# Minibinder design against a bacterial RusA family endonuclease

The binder covered a mixed surface on its target, a bacterial RusA family crossover junction endodeoxyribonuclease. A helix offered aromatic and aliphatic side chains alongside a glutamate, a nearby strand added hydrophobic residues and a lysine, and loops completed the site.

Target sequence: MKLIQVDIRNYGDFNLEEVRIKFVVPGQPKAKQSPRWSGHHMYTAKETVNYETYAKEMFVISYPDFVPLEGPLAMTLTAWLMIPKSTSKKKAKLMVERIIRPDKKPDWVNISSAICDALERLAYKNDSQIVTAVFHKFYSHQPRLEIEITGAKI

Starting binder, a helical protein of 92 residues: QEEDDELKKKYKKVVDEDGTGKLSPSEEKFVKYILRVRRLRRDERKGKMNSKEAEEKNDELIEELLSWDFKDHLEVIKIHRKIQKELKKLNQ

Predicted complex (target, then binder):
Amino acid sequence: MKLIQVDIRNYGDFNLEEVRIKFVVPGQPKAKQSPRWSGHHMYTAKETVNYETYAKEMFVISYPDFVPLEGPLAMTLTAWLMIPKSTSKKKAKLMVERIIRPDKKPDWVNISSAICDALERLAYKNDSQIVTAVFHKFYSHQPRLEIEITGAKI
Amino acid sequence: QEEDDELKKKYKKVVDEDGTGKLSPSEEKFVKYILRVRRLRRDERKGKMNSKEAEEKNDELIEELLSWDFKDHLEVIKIHRKIQKELKKLNQ
Repeated sequence: MKLIQVDIRNYGDFNLEEVRIKFVVPGQPKAKQSPRWSGHHMYTAKETVNYETYAKEMFVISYPDFVPLEGPLAMTLTAWLMIPKSTSKKKAKLMVERIIRPDKKPDWVNISSAICDALERLAYKNDSQIVTAVFHKFYSHQPRLEIEITGAKI
Repeated sequence: QEEDDELKKKYKKVVDEDGTGKLSPSEEKFVKYILRVRRLRRDERKGKMNSKEAEEKNDELIEELLSWDFKDHLEVIKIHRKIQKELKKLNQ
């Protein structure tokens, strides 16, 4: 058996290196929260909906009247997490230089799920169209989520 | 340009709670940003710029957005929702 070596940037006859969507969601990236049926449930549900809804609104602001993309897409997500205020100057410099990287929540799956849901039927019909996905997690003094979608030119 | 001016009037109408005819600093930033984004997308659609120029202008808009004090972003959501709700009522 021979493993297939694939360049994630090149998939045959279409150009996956053409950026079609590039926008940002300012603020600390958040995971999709599981709702709880307790009294505190309403706050948790609102915060989860607010981030996904916030991301959706930021997309609509950035790409008004956008026609959903067709065909295979590549998505790159870059999550920039806040550097804790208690961080030493030495450590914070290494964080800014992307040498020290976050290995804590929120998890890449939960961030990705929130964004894929937010963009469904806006940027694309369905996230099944995403055939390549790249996720990065870094520290920054300017927390944000950066989203790029690359695909065939129409 | 007439579309942008009409949109600006609608946004001012929706967010002018004081009746002063003036937007708050947050509202002004939001309206200006939206109008600049809509102009960029219109110019892209009409082929008035190449891909490199479009990406550079988009990056400038992203940098402007990130320069805001982020305690304003929840207000941006509220304003955007009010505008969307009002435009839905008015558009036929």

Every binding outcome here was computed from the interface of a predicted structure, and nothing was measured. Each candidate was built from and compared with the incumbent, the best design up to that point.

## 1. R38N

Binder Arg38, in helix 2, lay against target Pro64 and formed a salt bridge with Asp65. For R38N, predicted binding to the target was steady, and the incumbent stayed. Asn38 lost the bridge and only grazed Pro64, suggesting that this charge pair contributed little.

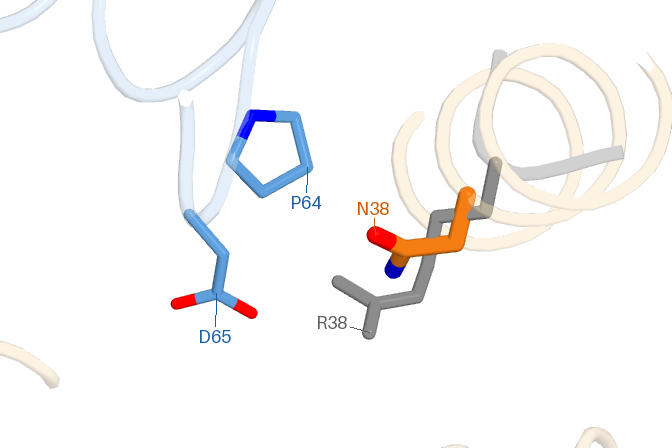
R38N beside target Pro64 and Asp65, with the old side chain gray, the new one orange and target residues blue. Each close-up shows one of several predicted models, with close polar atoms joined by dashes; the text goes by what most predictions agree on, which may be fewer bonds.

## 2. R41L and L66F

Binder Arg41, in helix 2, hydrogen-bonded to the backbone of target Ser62 and touched Tyr63. Binder Leu66, in helix 3, rested on target Val24 and Arg144, with a backbone hydrogen bond to Gln142. Our model suggested that R41L with L66F severely hindered recognition of the target, and the pair was dropped. No reliable bound arrangement emerged. Leucine cannot supply arginine's side-chain hydrogen bond, and phenylalanine may have been too bulky, but neither effect was isolated.

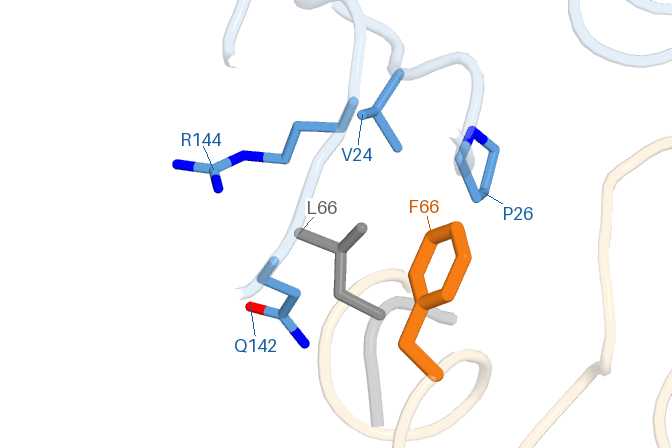
L66F, laid onto the earlier design's pose, with target Val24, Pro26, Gln142 and Arg144.

## 3. R41M and L66Y

Methionine replaced binder Arg41 beside target Ser62 and Tyr63, while tyrosine replaced binder Leu66 beside target Val24, Gln142 and Arg144. Predicted engagement of the target waned sharply, and neither change was kept. Again the binder could not be placed with confidence. The same explanations were plausible: a missing hydrogen bond, an ill-fitting ring, or both.

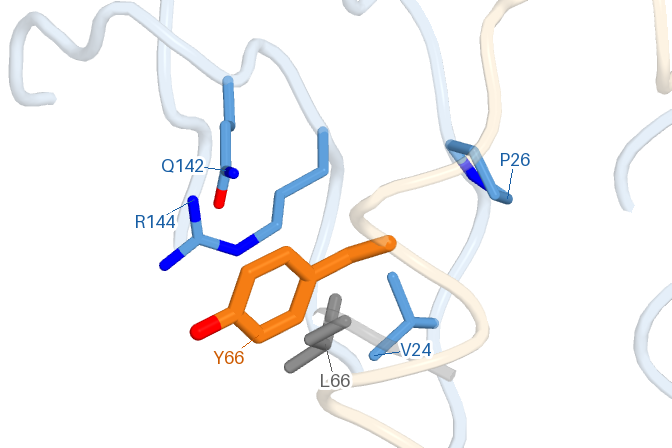
L66Y with target Val24, Pro26, Gln142 and Arg144.

## 4. H80N

Binder His80, in helix 4, contacted Glu57, Val60 and Ile61 on the target helix. Variant H80N behaved as an improved binder in the predictions and became the incumbent.

Asn80 touched only Ile61. Elsewhere, binder Phe70 and Leu74 gained contact with target Tyr54, and binder His73 with target Met58, while binder Phe30 left Ile61. The smaller side chain may have let helix 4 settle more closely along the target.

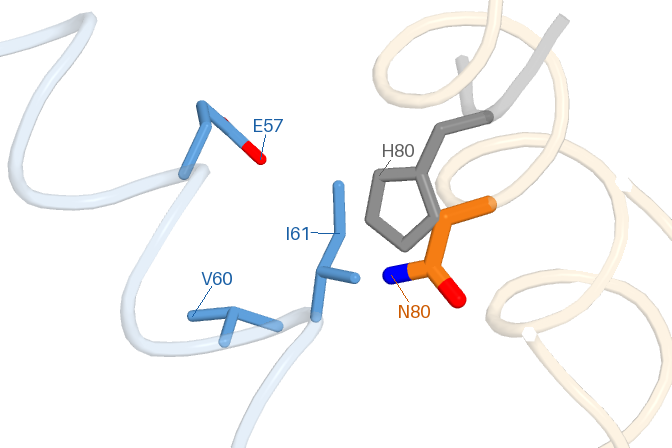
H80N with target Glu57, Val60 and Ile61.

## 5. H73K

Binder His73, in helix 4, sat against target Pro26 and Met58. Against the incumbent, the H73K variant lost on predicted affinity and was set aside. Lys73 lay on target Tyr54 instead, and binder Phe70 and Leu74 lost their contacts with that ring, among other rearrangements. A compact histidine ring probably suited this largely nonpolar patch better than a flexible, charged chain.

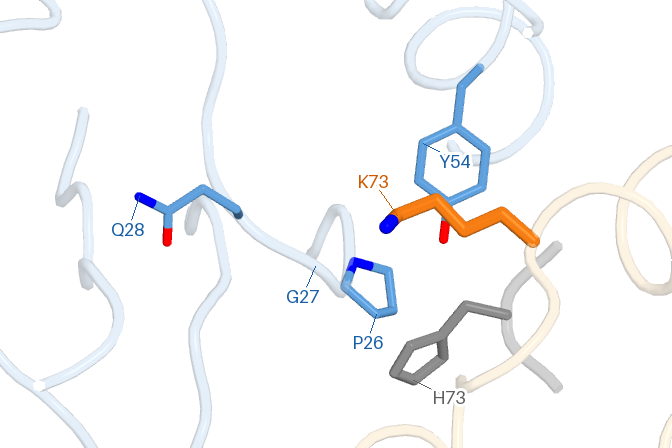
H73K, with the old binder laid onto the new pose, near target Pro26, Gly27, Gln28 and Tyr54.

## 6. F70Y and N80F

In helix 4, binder Phe70 touched target Trp37, Met42 and Tyr54, and binder Asn80 touched target Ile61. The prediction was that F70Y with N80F might render the binder far less potent at binding the target, so the incumbent stood.

The binder shifted, bringing Tyr70 to target Met82 and Pro143, and Phe80 to target Glu57 and Ile61. The salt bridge from binder Glu55 to target Lys22 disappeared. A large ring at position 80 may have unseated helix 4, although this candidate could not separate the changes.

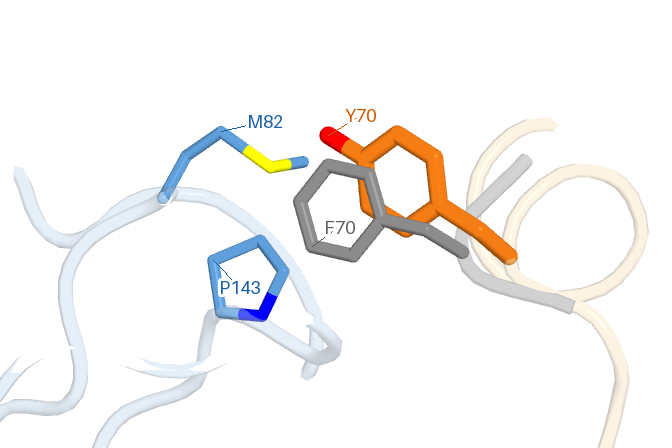
F70Y, with the old binder laid onto the new pose, near target Met82 and Pro143.

## 7. K10L and I34L

Neither binder Lys10, in helix 1, nor Ile34, in helix 2, had a consistent target contact. For K10L with I34L, predicted binding was higher, and both entered the incumbent. Leu10 remained off the interface, while Leu34 reached target Ile61. Leucine branches farther from the backbone than isoleucine, which plausibly allowed this hydrophobic contact, but an indirect contribution from K10L could not be excluded.

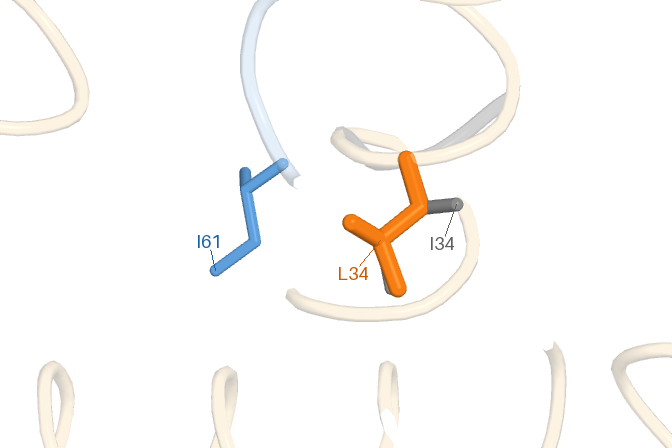
I34L with target Ile61.

## 8. L74V

Binder Leu74, in helix 4, now only brushed target Val49. Our model suggested that L74V did not affect recognition of the target, and leucine was retained. Val74 made no lasting contact, and binder Phe70 came away from target Tyr54. Neither interaction appeared important.

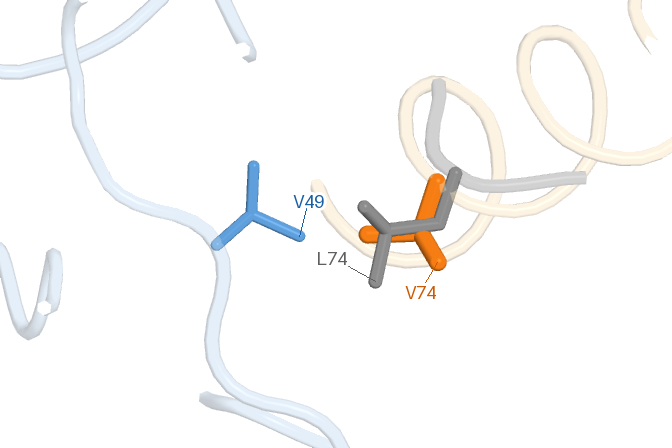
L74V with target Val49.

## 9. L66G and R81K

Binder Leu66 covered target Val24, Pro26 and Arg144 and made its backbone hydrogen bond to Gln142. Binder Arg81, in helix 4, lay against target Glu57 in a salt bridge. Modelled engagement of the target by the double variant waned greatly, and it was discarded.

Gly66 scarcely reached Gln142, and Lys81 touched Glu57 without the bridge. The pose moved, separating binder Val37 from target Ser62 and Pro64. Glycine removes hydrophobic bulk and tends to loosen helices, making it a likely cause, though R81K may have shared responsibility.

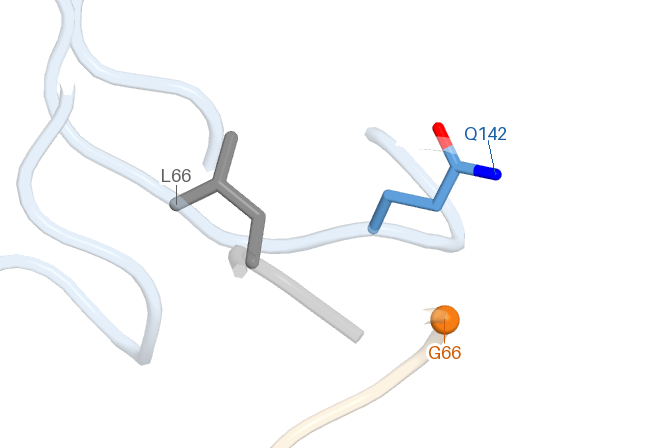
L66G, with the old binder laid onto the new pose, near target Gln142.

## 10. R38S and F70Y

Binder Arg38 met target Pro64 and Asp65, while binder Phe70 now rested on target Tyr43 and Tyr54. In the predictions, the variant behaved as a binder equivalent to the incumbent, which stayed. Ser38 skimmed Pro64, and Tyr70 lightly touched target Val49 and Tyr54. Tolerance of tyrosine here pointed toward N80F as the trouble in candidate 6, although the backgrounds differed.

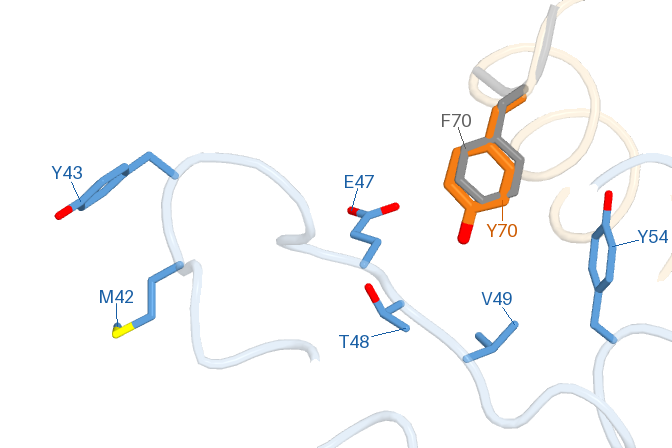
F70Y among target Met42, Tyr43, Glu47, Thr48, Val49 and Tyr54.

## 11. F70L

This change removed the ring with which binder Phe70 contacted target Tyr43 and Tyr54. Against the incumbent, the F70L variant tied on predicted affinity and was not adopted. Leu70 kept only a glancing contact with Tyr54, so aromatic packing here seemed dispensable.

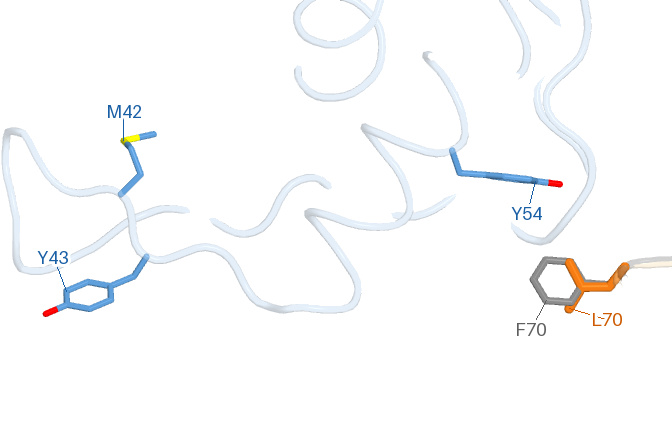
F70L with target Met42, Tyr43 and Tyr54.

## 12. E55L

Binder Glu55, in helix 3, formed a salt bridge with target Lys22. By computation, E55L appeared to leave the binder equally potent at binding the target, and the incumbent held. Leu55 leaned on target Val19 instead. That contact may have offset the loss, or the bridge from binder Asp59 to Lys22 may have sufficed.

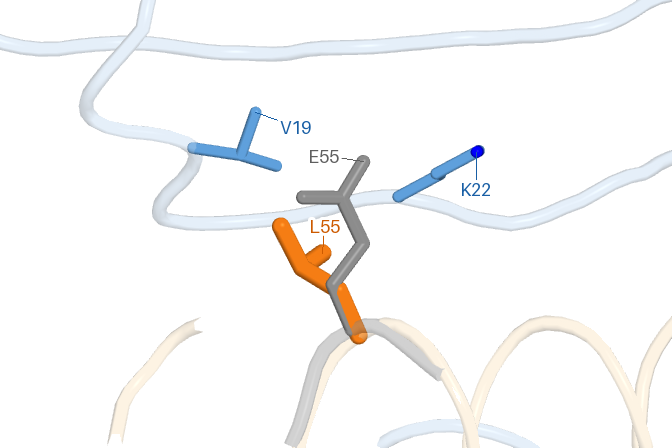
E55L with target Val19 and Lys22.

## 13. V37L

Binder Val37, in helix 2, nestled against target Ser62 and Pro64. For V37L, computed binding was steady, and valine stayed. Leu37 touched target Ile61 and Ser62, apparently trading one nonpolar contact for another of similar worth.

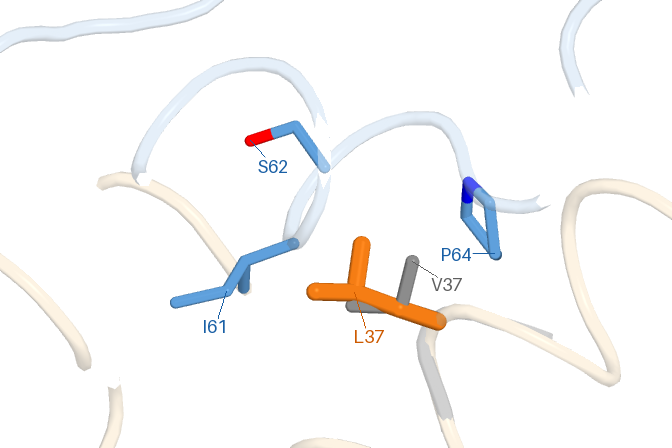
V37L with target Ile61, Ser62 and Pro64.

## 14. E55D and F70T

Binder Glu55 paired with target Lys22, and binder Phe70 lay on target Tyr43 and Tyr54. Our model suggested that E55D with F70T left recognition much the same, and neither was carried forward. The shorter Asp55 preserved the salt bridge. Thr70 had no persistent contact, again implying that position 70 supplied little.

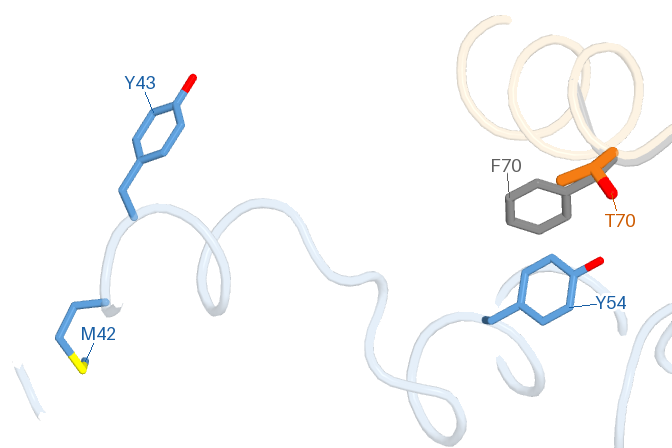
F70T with target Met42, Tyr43 and Tyr54.

## 15. R38A and F70Q

Alanine replaced binder Arg38 at target Pro64 and Asp65, and glutamine replaced binder Phe70 at target Tyr43 and Tyr54. Predicted engagement of the target persisted essentially unchanged, and the incumbent remained. Neither new residue held a target contact, supporting the inference that both original sets of interactions were optional.

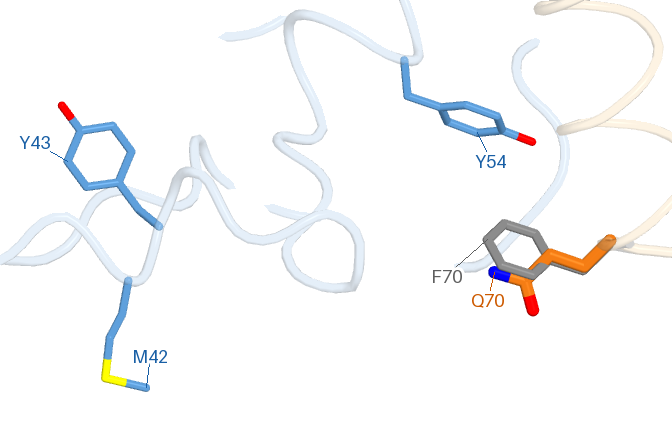
F70Q with target Met42, Tyr43 and Tyr54.

## The resulting design

The best design was candidate 7, carrying K10L, I34L and H80N. It was predicted to bind far better than the start, with a confidently modelled interface.

Final sequence: QEEDDELKKLYKKVVDEDGTGKLSPSEEKFVKYLLRVRRLRRDERKGKMNSKEAEEKNDELIEELLSWDFKDHLEVIKINRKIQKELKKLNQ

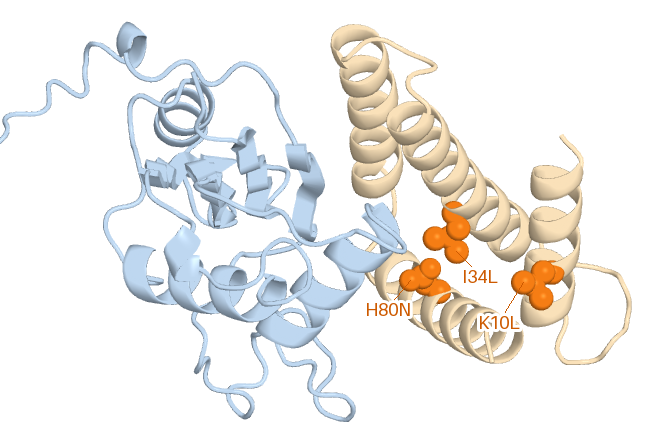
The whole final complex, with the target pale blue, the binder pale orange and the side chains changed by K10L, I34L and H80N as orange spheres.

## What this target wants from a binder

The predictions favored close, mostly hydrophobic coverage of the target helix and strand. Around target Ile61, they preferred a small polar asparagine to histidine at binder position 80, and favored leucine at 34, tested only alongside K10L. Over target Pro26 and Met58, they preferred histidine to lysine at binder position 73.

They also favored keeping the binder's aliphatic Leu66 on target Val24, Pro26 and Arg144, its hydrogen-bond donor Arg41 at the target Ser62 backbone, and its positive Arg81 at target Glu57, although these were only changed in pairs. Binder Ile62, Leu65 and Ile77 added nonpolar packing, and Asn58 and Asp59 held target Lys22, but none was varied.

Binder positions 37, 38, 55, 70 and 74 tolerated substitution, so a visible contact was not always a needed one. The predictions argued against lysine at 73 and, more strongly, against the combinations that put an aromatic ring or glycine at 66, or phenylalanine at 80.